The site on this Paenibacillus DinB family protein posed a problem of mixed chemistry. Its helices set aliphatic side chains among acidic and basic ones, so a binder had to cover greasy patches without stranding the neighbouring charges.

Target: MASREQLLHDFAALIPFAESLRGLDEAAWTARVAPGKWAVRDIVSHMMLWDKYFLEEAIERIAQGEPLTARHLDYDAFNRDAMTFAATRSQKVILDLAIRFRSDIIRQLTMLGEERASRVYTDADGQPFAIGRYAADFIAHDAHHMAQIQRFLGREADGAIGSDLQQRT

Starting 74-residue minibinder: MEVEVRNEEERRRVLKELAREMVRRGKGLSPVPVFIRESGRTLLAILIPKGDKVLVLVFDERGRFVRYYIFKFR

A model of the two together, with the target as the first chain:
């Protein structure tokens, strides 16, 4: 079983990753990571809005001793909202929010302590919610999306080798 | 743990010293909350070690995110 500190450490990895994206120019930020896939900004907004959702509907509720309001969502509608958010906000705003929401979750999980972090809670649909499972699922989800972006940026860097001489002028 | 500092420059220095000690002490350390008294207010810093780096998240008295630091020791 992954320890609480290993999970929190791995969960925090999104923060330096999001920071690393501040240097992307607009073309890279708005480009689809592959044909038929989302753009970088869409993927980051998608991860950020899921963090906002679980911060507000689960983690803050647990910290306050209140019933969870998290429930099963229409994923297609959620993703449409994330794409709309990405198209209507600046790169700086999206990255600031991604870092802020992830940081807020980590703070509240850290301050809960071991016993409360280990409990199984009940969500608004009557389904179990366990912080360890939630964190592990999001770590895997982050890894998938971070890999999508990293592969795209690696391919763009390869293409940029030839164009680097053009931009120096 | 609780520390007292006079200003942001001293806050950064103290946090860096604590982060260095975490790296020196090695693996297996949990994220560490540190309460900081600074100019009549209390901040919370959470230090998250990974190898030779420490991510530090800083929050104000109301729990709102203030900033972060990344310290690397080599």
């Amino acid at each position: 079983m992954a320890s609480r500190e290993q999970l929190l450490h791995d969960f925090a990895a999104l923060i330096p990753f999001a920071e690393s994206l501040r240097g992307l120019d607009e073309a890279a930020w708005t480009a689809r990571v592959a044909p038929g896939k989302w753009a970088v900004r869409d993927i980051v907004s998608h991860m950020m809005l899921w963090d906002k959702y679980f911060l507000e509907e689960a983690i803050e509720r647990i910290a306050q001793g209140e019933p969870l309001t998290a429930r099963h969502l229409d994923y297609d509608a959620f993703n449409r909202d994330a794409m709309t958010f990405a198209a209507t906000r600046s790169q700086k705003v999206i990255l600031d929010l991604a870092i802020r929401f992830r940081s807020d979750i980590i703070r509240q999980l850290t301050m809960l302590g071991e016993e409360r972090a280990s409990r199984v809670y009940t969500d608004a649909d009557g389904q179990p919610f366990a912080i360890g499972r939630y964190a592990a699922d999001f770590i895997a989800h982050d890894a998938h999306h971070m890999a999508q972006i990293q592969r795209f940026l690696g391919r763009e860097a390869d293409g940029a080798i030839g164009s680097d001489l053009q931009q120096r002028t | 743990m609780e520390v007292e500092v006079r200003n942001e420059e001293e806050r950064r220095r103290v946090l860096k010293e604590l982060a260095r000690e975490m790296v020196r002490r090695g693996k297996g350390l949990s994220p560490v909350p540190v309460f900081i008294r600074e100019s009549g207010r209390t901040l919370l810093a959470i230090l998250i070690p990974k190898g030779d780096k420490v991510l530090v998240l800083v929050f104000d008295e109301r729990g709102r995110f203030v900033r972060y630091y990344i310290f690397k020791f080599r």

Nothing was measured in the lab: structures and outcomes alike came from a computational model of the interface. The starting binder laid its strands and adjoining loops across the target's helices, from E5 to E19 and from I99 to M111. Each variant was made from the best design so far, the baseline, and compared with it.

S30N+L55I+L57A greatly reduced predicted binding, and the model could not place the binder reliably. Binder S30 and L55 had only grazed target E5 and A12, whereas L57, on the fourth strand, had rested against target I15 and I106. Shrinking that leucine plausibly left a hydrophobic gap, although the three mutations were not separated.

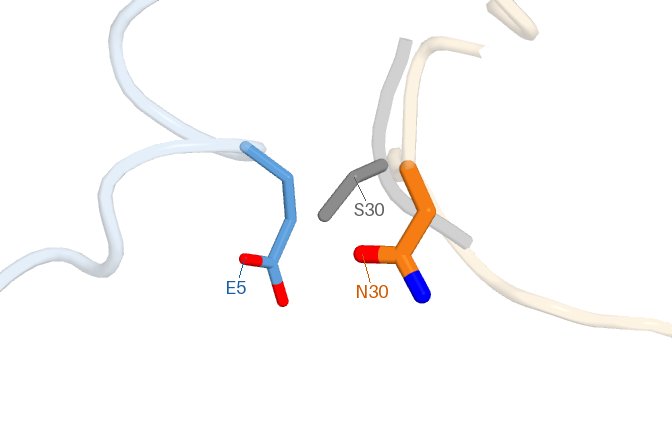
S30N beside target E5, overlaid on the baseline pose, with the old side chain gray, the new one orange and target residues blue. Here and below, any dashes link polar atoms that lie close in one sampled model; the discussion ignores those that don't recur across predictions.

I48L ranked far better and became the baseline. On the binder's third strand, isoleucine had contacted target H9; leucine reached L8 as well, and binder K50 gained contact with target D10. Leucine branches one carbon farther from the backbone, which probably put its methyl groups where this patch could use them.

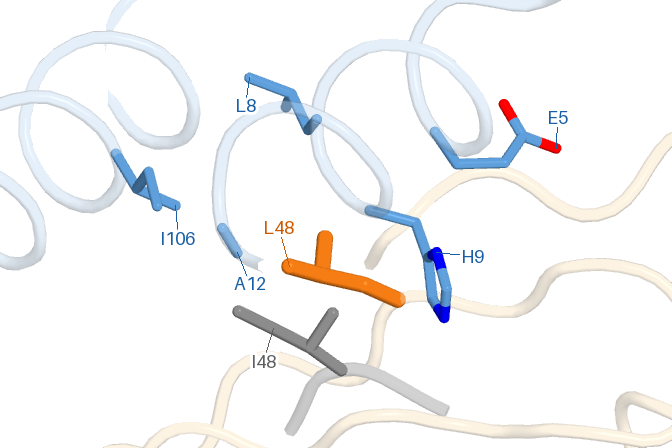
I48L with target L8, H9 and A12.

With G28P+F59Y+F65Y, predicted binding improved, and all three mutations were kept. Proline brought binder loop position 28 into contact with target E5. Y59, on the fourth strand, preserved the packing against target S103 and R107 and added a hydrogen bond to the S103 backbone. Loop residue Y65 likewise stayed on target I15, I99 and S103 while hydrogen bonding to E19. Tyrosine suits such borders between greasy and polar surface, but the gain belonged to the set.

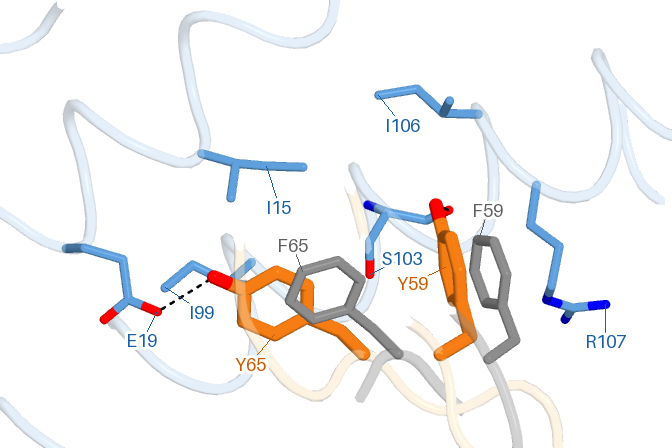
F59Y and F65Y among target I15, E19, I99, S103 and R107.

L55A+R64K+F71R was predicted to be very harmful and gave no dependable pose. Binder L55 had by now settled against target A12, which alanine would struggle to reach. R64K retained a positive charge where the binder approached target R100, and F71 had made no consistent contact. Lost packing or a disturbed binder sheet could have been responsible.

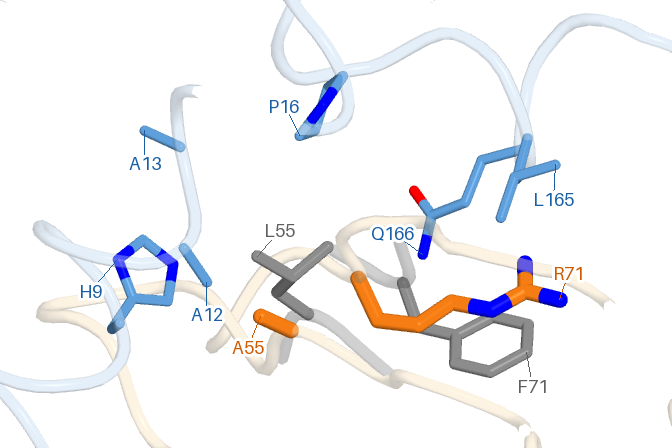
L55A and F71R overlaid on the baseline pose, with target H9, A12, A13 and P16.

P33N+Y65L+I70V ranked far worse, and the binder shifted. Its second-strand position 33 left target M111 for D137 and A140, hydrogen bonding to the D137 backbone. L65 retained none of the tyrosine's contacts, and the shorter V70 lost target P16. Binder P31 also left target E5, and the bond from binder G63's backbone to target R107 disappeared. The new contacts apparently made a poor substitute.

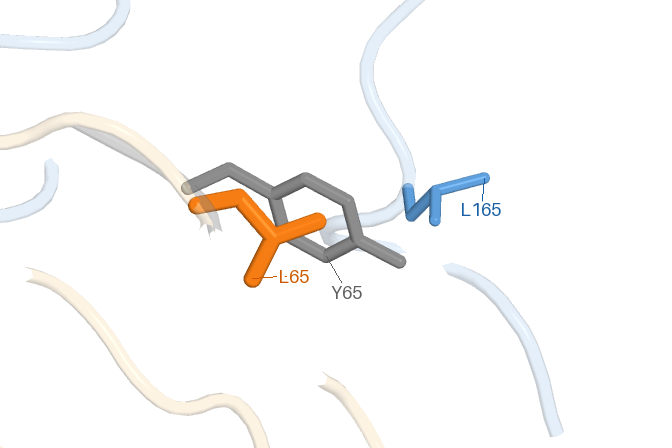
Y65L near target L165, with the old binder overlaid on the new pose.

Y68H alone sharply reduced predicted binding. The tyrosine, on the binder's fifth strand, had lain against target P16 and E19. Histidine instead contacted I15 and I99 and hydrogen bonded to E19, while binder Y65 lost its own bond to that glutamate. The smaller, more polar ring seemed a poorer cover for this end of the site, despite its new hydrogen bond.

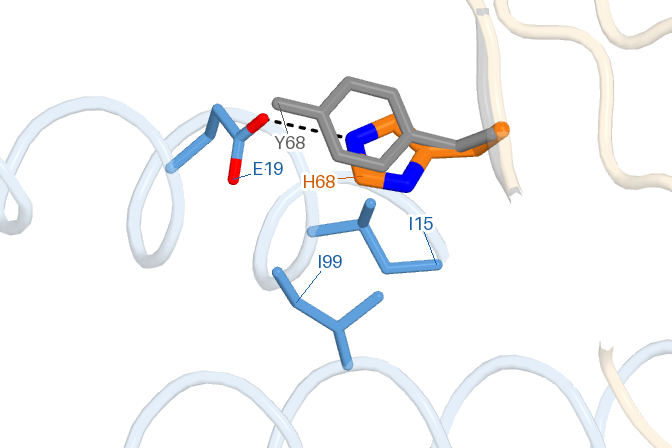
Y68H with target I15, E19 and I99, the old binder overlaid on the new pose.

Y59E was also predicted to be very harmful, leaving the binder's placement uncertain. Glutamate might have looked a natural partner for target R107, but it removed the ring that lay against that arginine and S103, along with the hydroxyl that bonded to the backbone. The position probably needed a broad packing surface more than a countercharge.

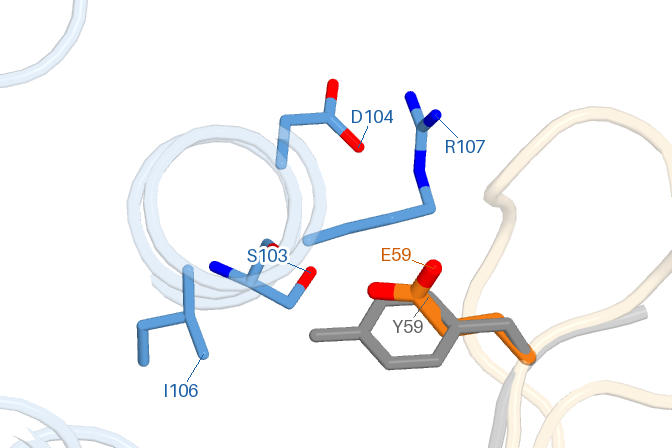
Y59E overlaid on the baseline pose, near target S103, D104, I106 and R107.

For L48R+I70R+K72I, the ranking was far worse and no convincing complex emerged. Arginines replaced binder L48, which had covered target L8 and H9, and I70, which had met target P16; K72 had no regular partner. Burying charge at those packing positions would be costly, though neither was tested alone.

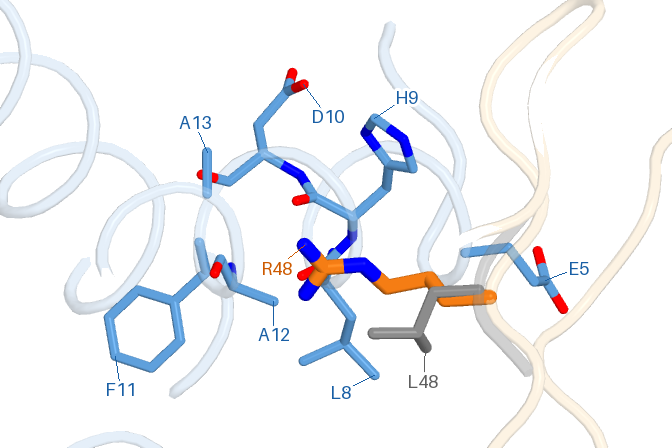
L48R overlaid on the baseline pose, among target E5, L8, H9 and A12.

K50Y reduced predicted binding. The third-strand lysine had packed against target H9 and D10 and formed a salt bridge with D10. Tyrosine kept H9 and gained packing and a hydrogen bond at Q6, but gave up D10, while binder P31 lost target E5. A neutral hydrogen bond apparently did not repay the lost charge pair.

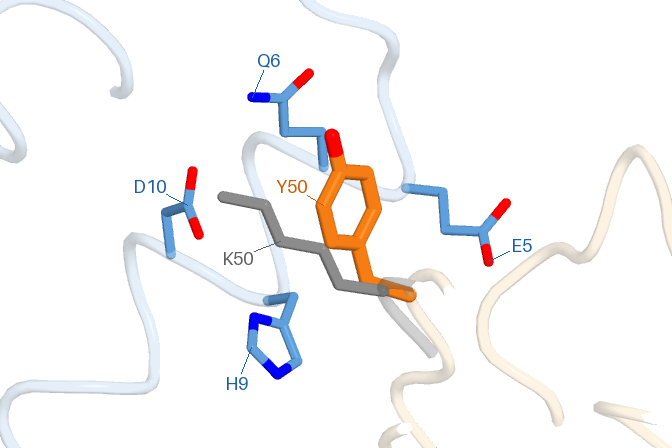
K50Y with target Q6, H9 and D10.

L55F+Y68H+Y69I ranked far worse. Binder F55 extended from target A12 to P16, and binder I70 lost its contact with that proline, perhaps crowded out. H68 kept P16 and E19 this time, and position 69 remained uninvolved. Since Y68H had already been damaging alone, the result said little about phenylalanine at 55.

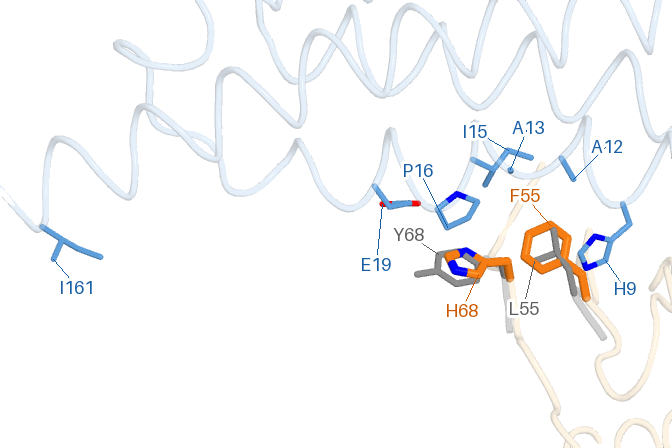
L55F and Y68H near target A12, P16 and E19.

R64Q left predicted binding essentially unchanged, so the baseline kept its arginine. That binder loop residue had sat near the like charge of target R100, and glutamine removed the pairing without finding a partner. Any repulsion was probably weak, perhaps screened by solvent.

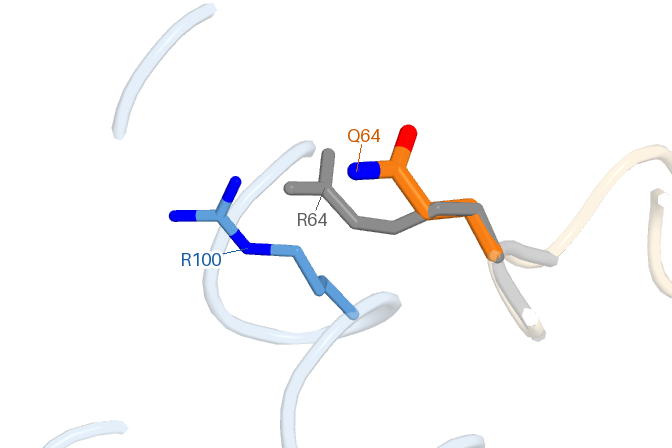
R64Q near target R100.

P31D+P33T+L48S was predicted to be strongly harmful, and it moved the binder. Replacing the prolines lost the contacts of binder position 31 with target R4 and E5, and of position 33 with M111. Serine at 48 kept target H9 but not L8. Binder I46 slid from target R107 and T110 to H9, and binder P49 went there too, leaving E5. Together, these polar replacements seemed to strip away the packing that held the sheet in place.

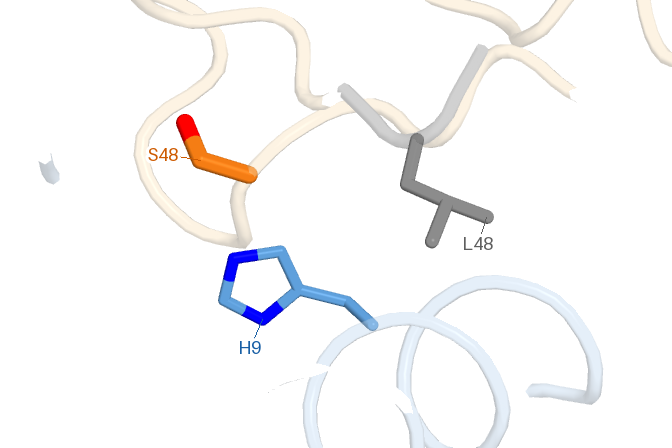
L48S beside target H9, with the old binder overlaid on the new pose.

Predicted binding fell steeply with K50S+I70V+F71A. Binder S50 stayed on target H9 and hydrogen bonded to Q6 but lost the D10 salt bridge, much as tyrosine had. V70 again failed to reach target P16, and binder P33 lost target M111. Position 71 had no steady contact before or after, so any effect there was presumably indirect.

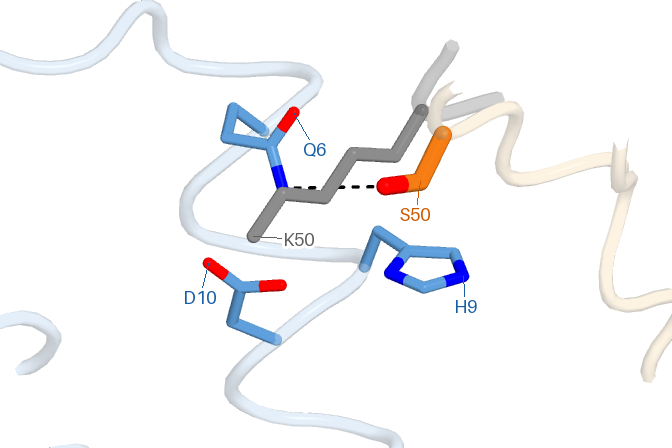
K50S with target Q6, H9 and D10.

K50R was predicted to be harmless but no improvement, and lysine stayed. Arginine reproduced both the packing on target H9 and D10 and the salt bridge. Set beside tyrosine and serine, it suggested that binder position 50 needed a long, positively charged side chain, with either kind serving.

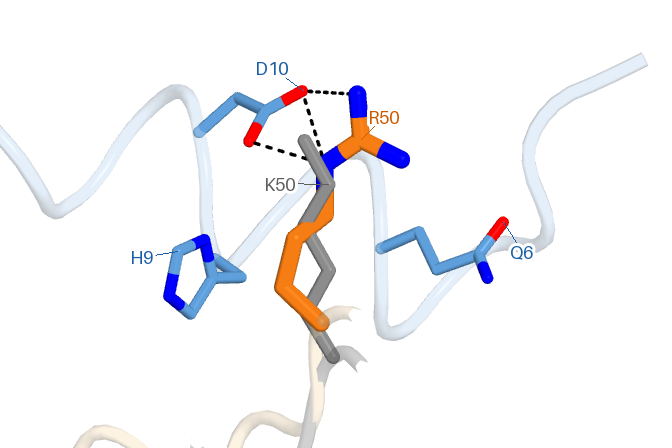
K50R with target Q6, H9 and D10.

S30E+P49R+K53E improved predicted binding and was carried forward. In the binder loop, where serine had only brushed target E5, E30 formed a salt bridge with target R4 and packed against R4 and E114, despite sharing the latter's charge. R49 kept the proline's contact with target E5 and added a salt bridge and a backbone hydrogen bond, fitting for a residue that restores the amide hydrogen proline lacks. E53, on the fourth strand, hydrogen bonded to target H9, where lysine had found no partner. Charge complementarity was a likely explanation.

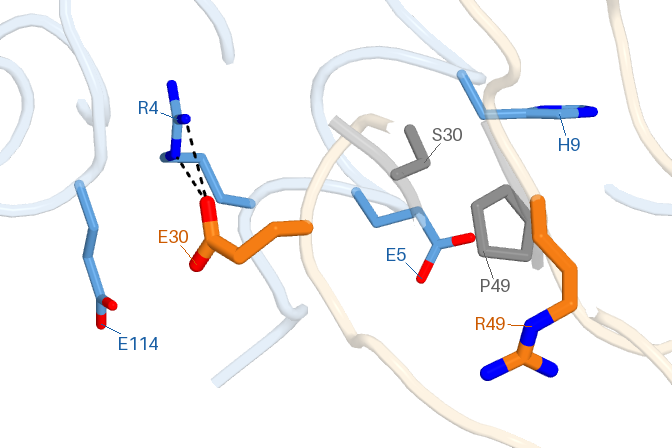
S30E and P49R among target R4, E5, H9 and E114.

E53S ranked about the same, and the baseline retained E53. Serine lost the hydrogen bond and scarcely reached target H9. That bond therefore seemed dispensable, pointing to S30E, P49R or both as the likelier source of the preceding gain.

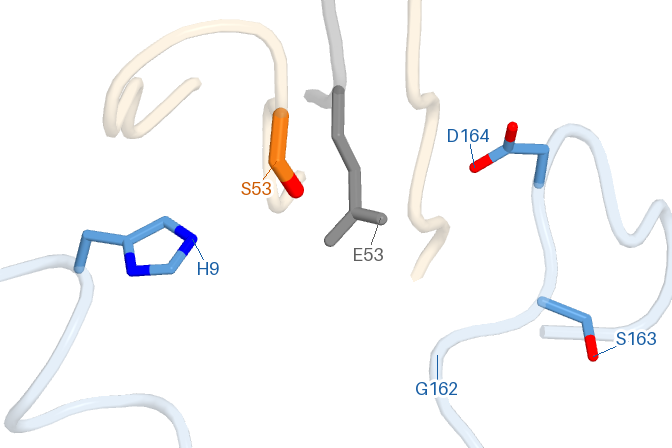
E53S near target H9, G162, S163 and D164.

The best design combined G28P+S30E+I48L+P49R+K53E+F59Y+F65Y. It ranked far better than the start and had a confidently predicted interface.

Final binder: MEVEVRNEEERRRVLKELAREMVRRGKPLEPVPVFIRESGRTLLAILLRKGDEVLVLVYDERGRYVRYYIFKFR

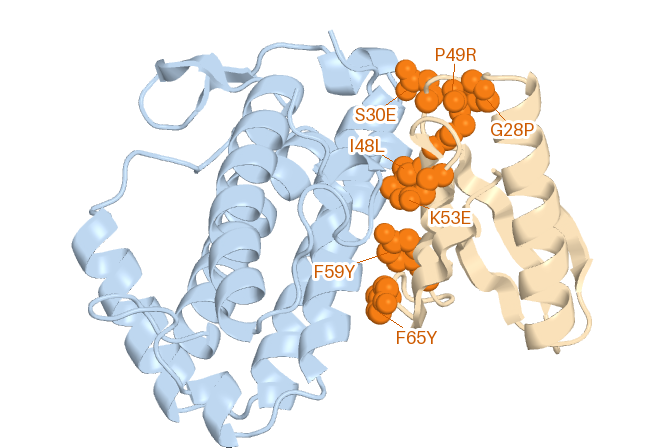
The final complex, with the target pale blue, the binder pale orange and side chains that differ from the start shown as orange spheres.

The predictions favored a continuous hydrophobic face on the binder's sheet. Leucine at binder 48, against target L8 and H9, gave the clearest single gain. Around it, binder P31 covered target R4, E5, L8 and T110; L44 and I46 lay along target R107; L55 met target A12; L57 spanned target I15 and I106; and I70 reached target P16, though evidence for these came from contacts or combined mutations. Tyrosines suited the polar borders: binder 59 at target S103 and R107, binder 65 at target I15, I99 and E19, and binder 68 at target P16 and E19.

At the rim, the model favored lysine or arginine at binder 50 for target D10 and, as a set, glutamate at binder 30 for target R4 with arginine at binder 49 for target E5. Binder positions 53 and 64 tolerated neutral polar replacements. The predictions argued against shrinking or charging the packing residues, against glutamate at 59 or histidine at 68, and against trading the salt bridge to target D10 for a neutral hydrogen bond.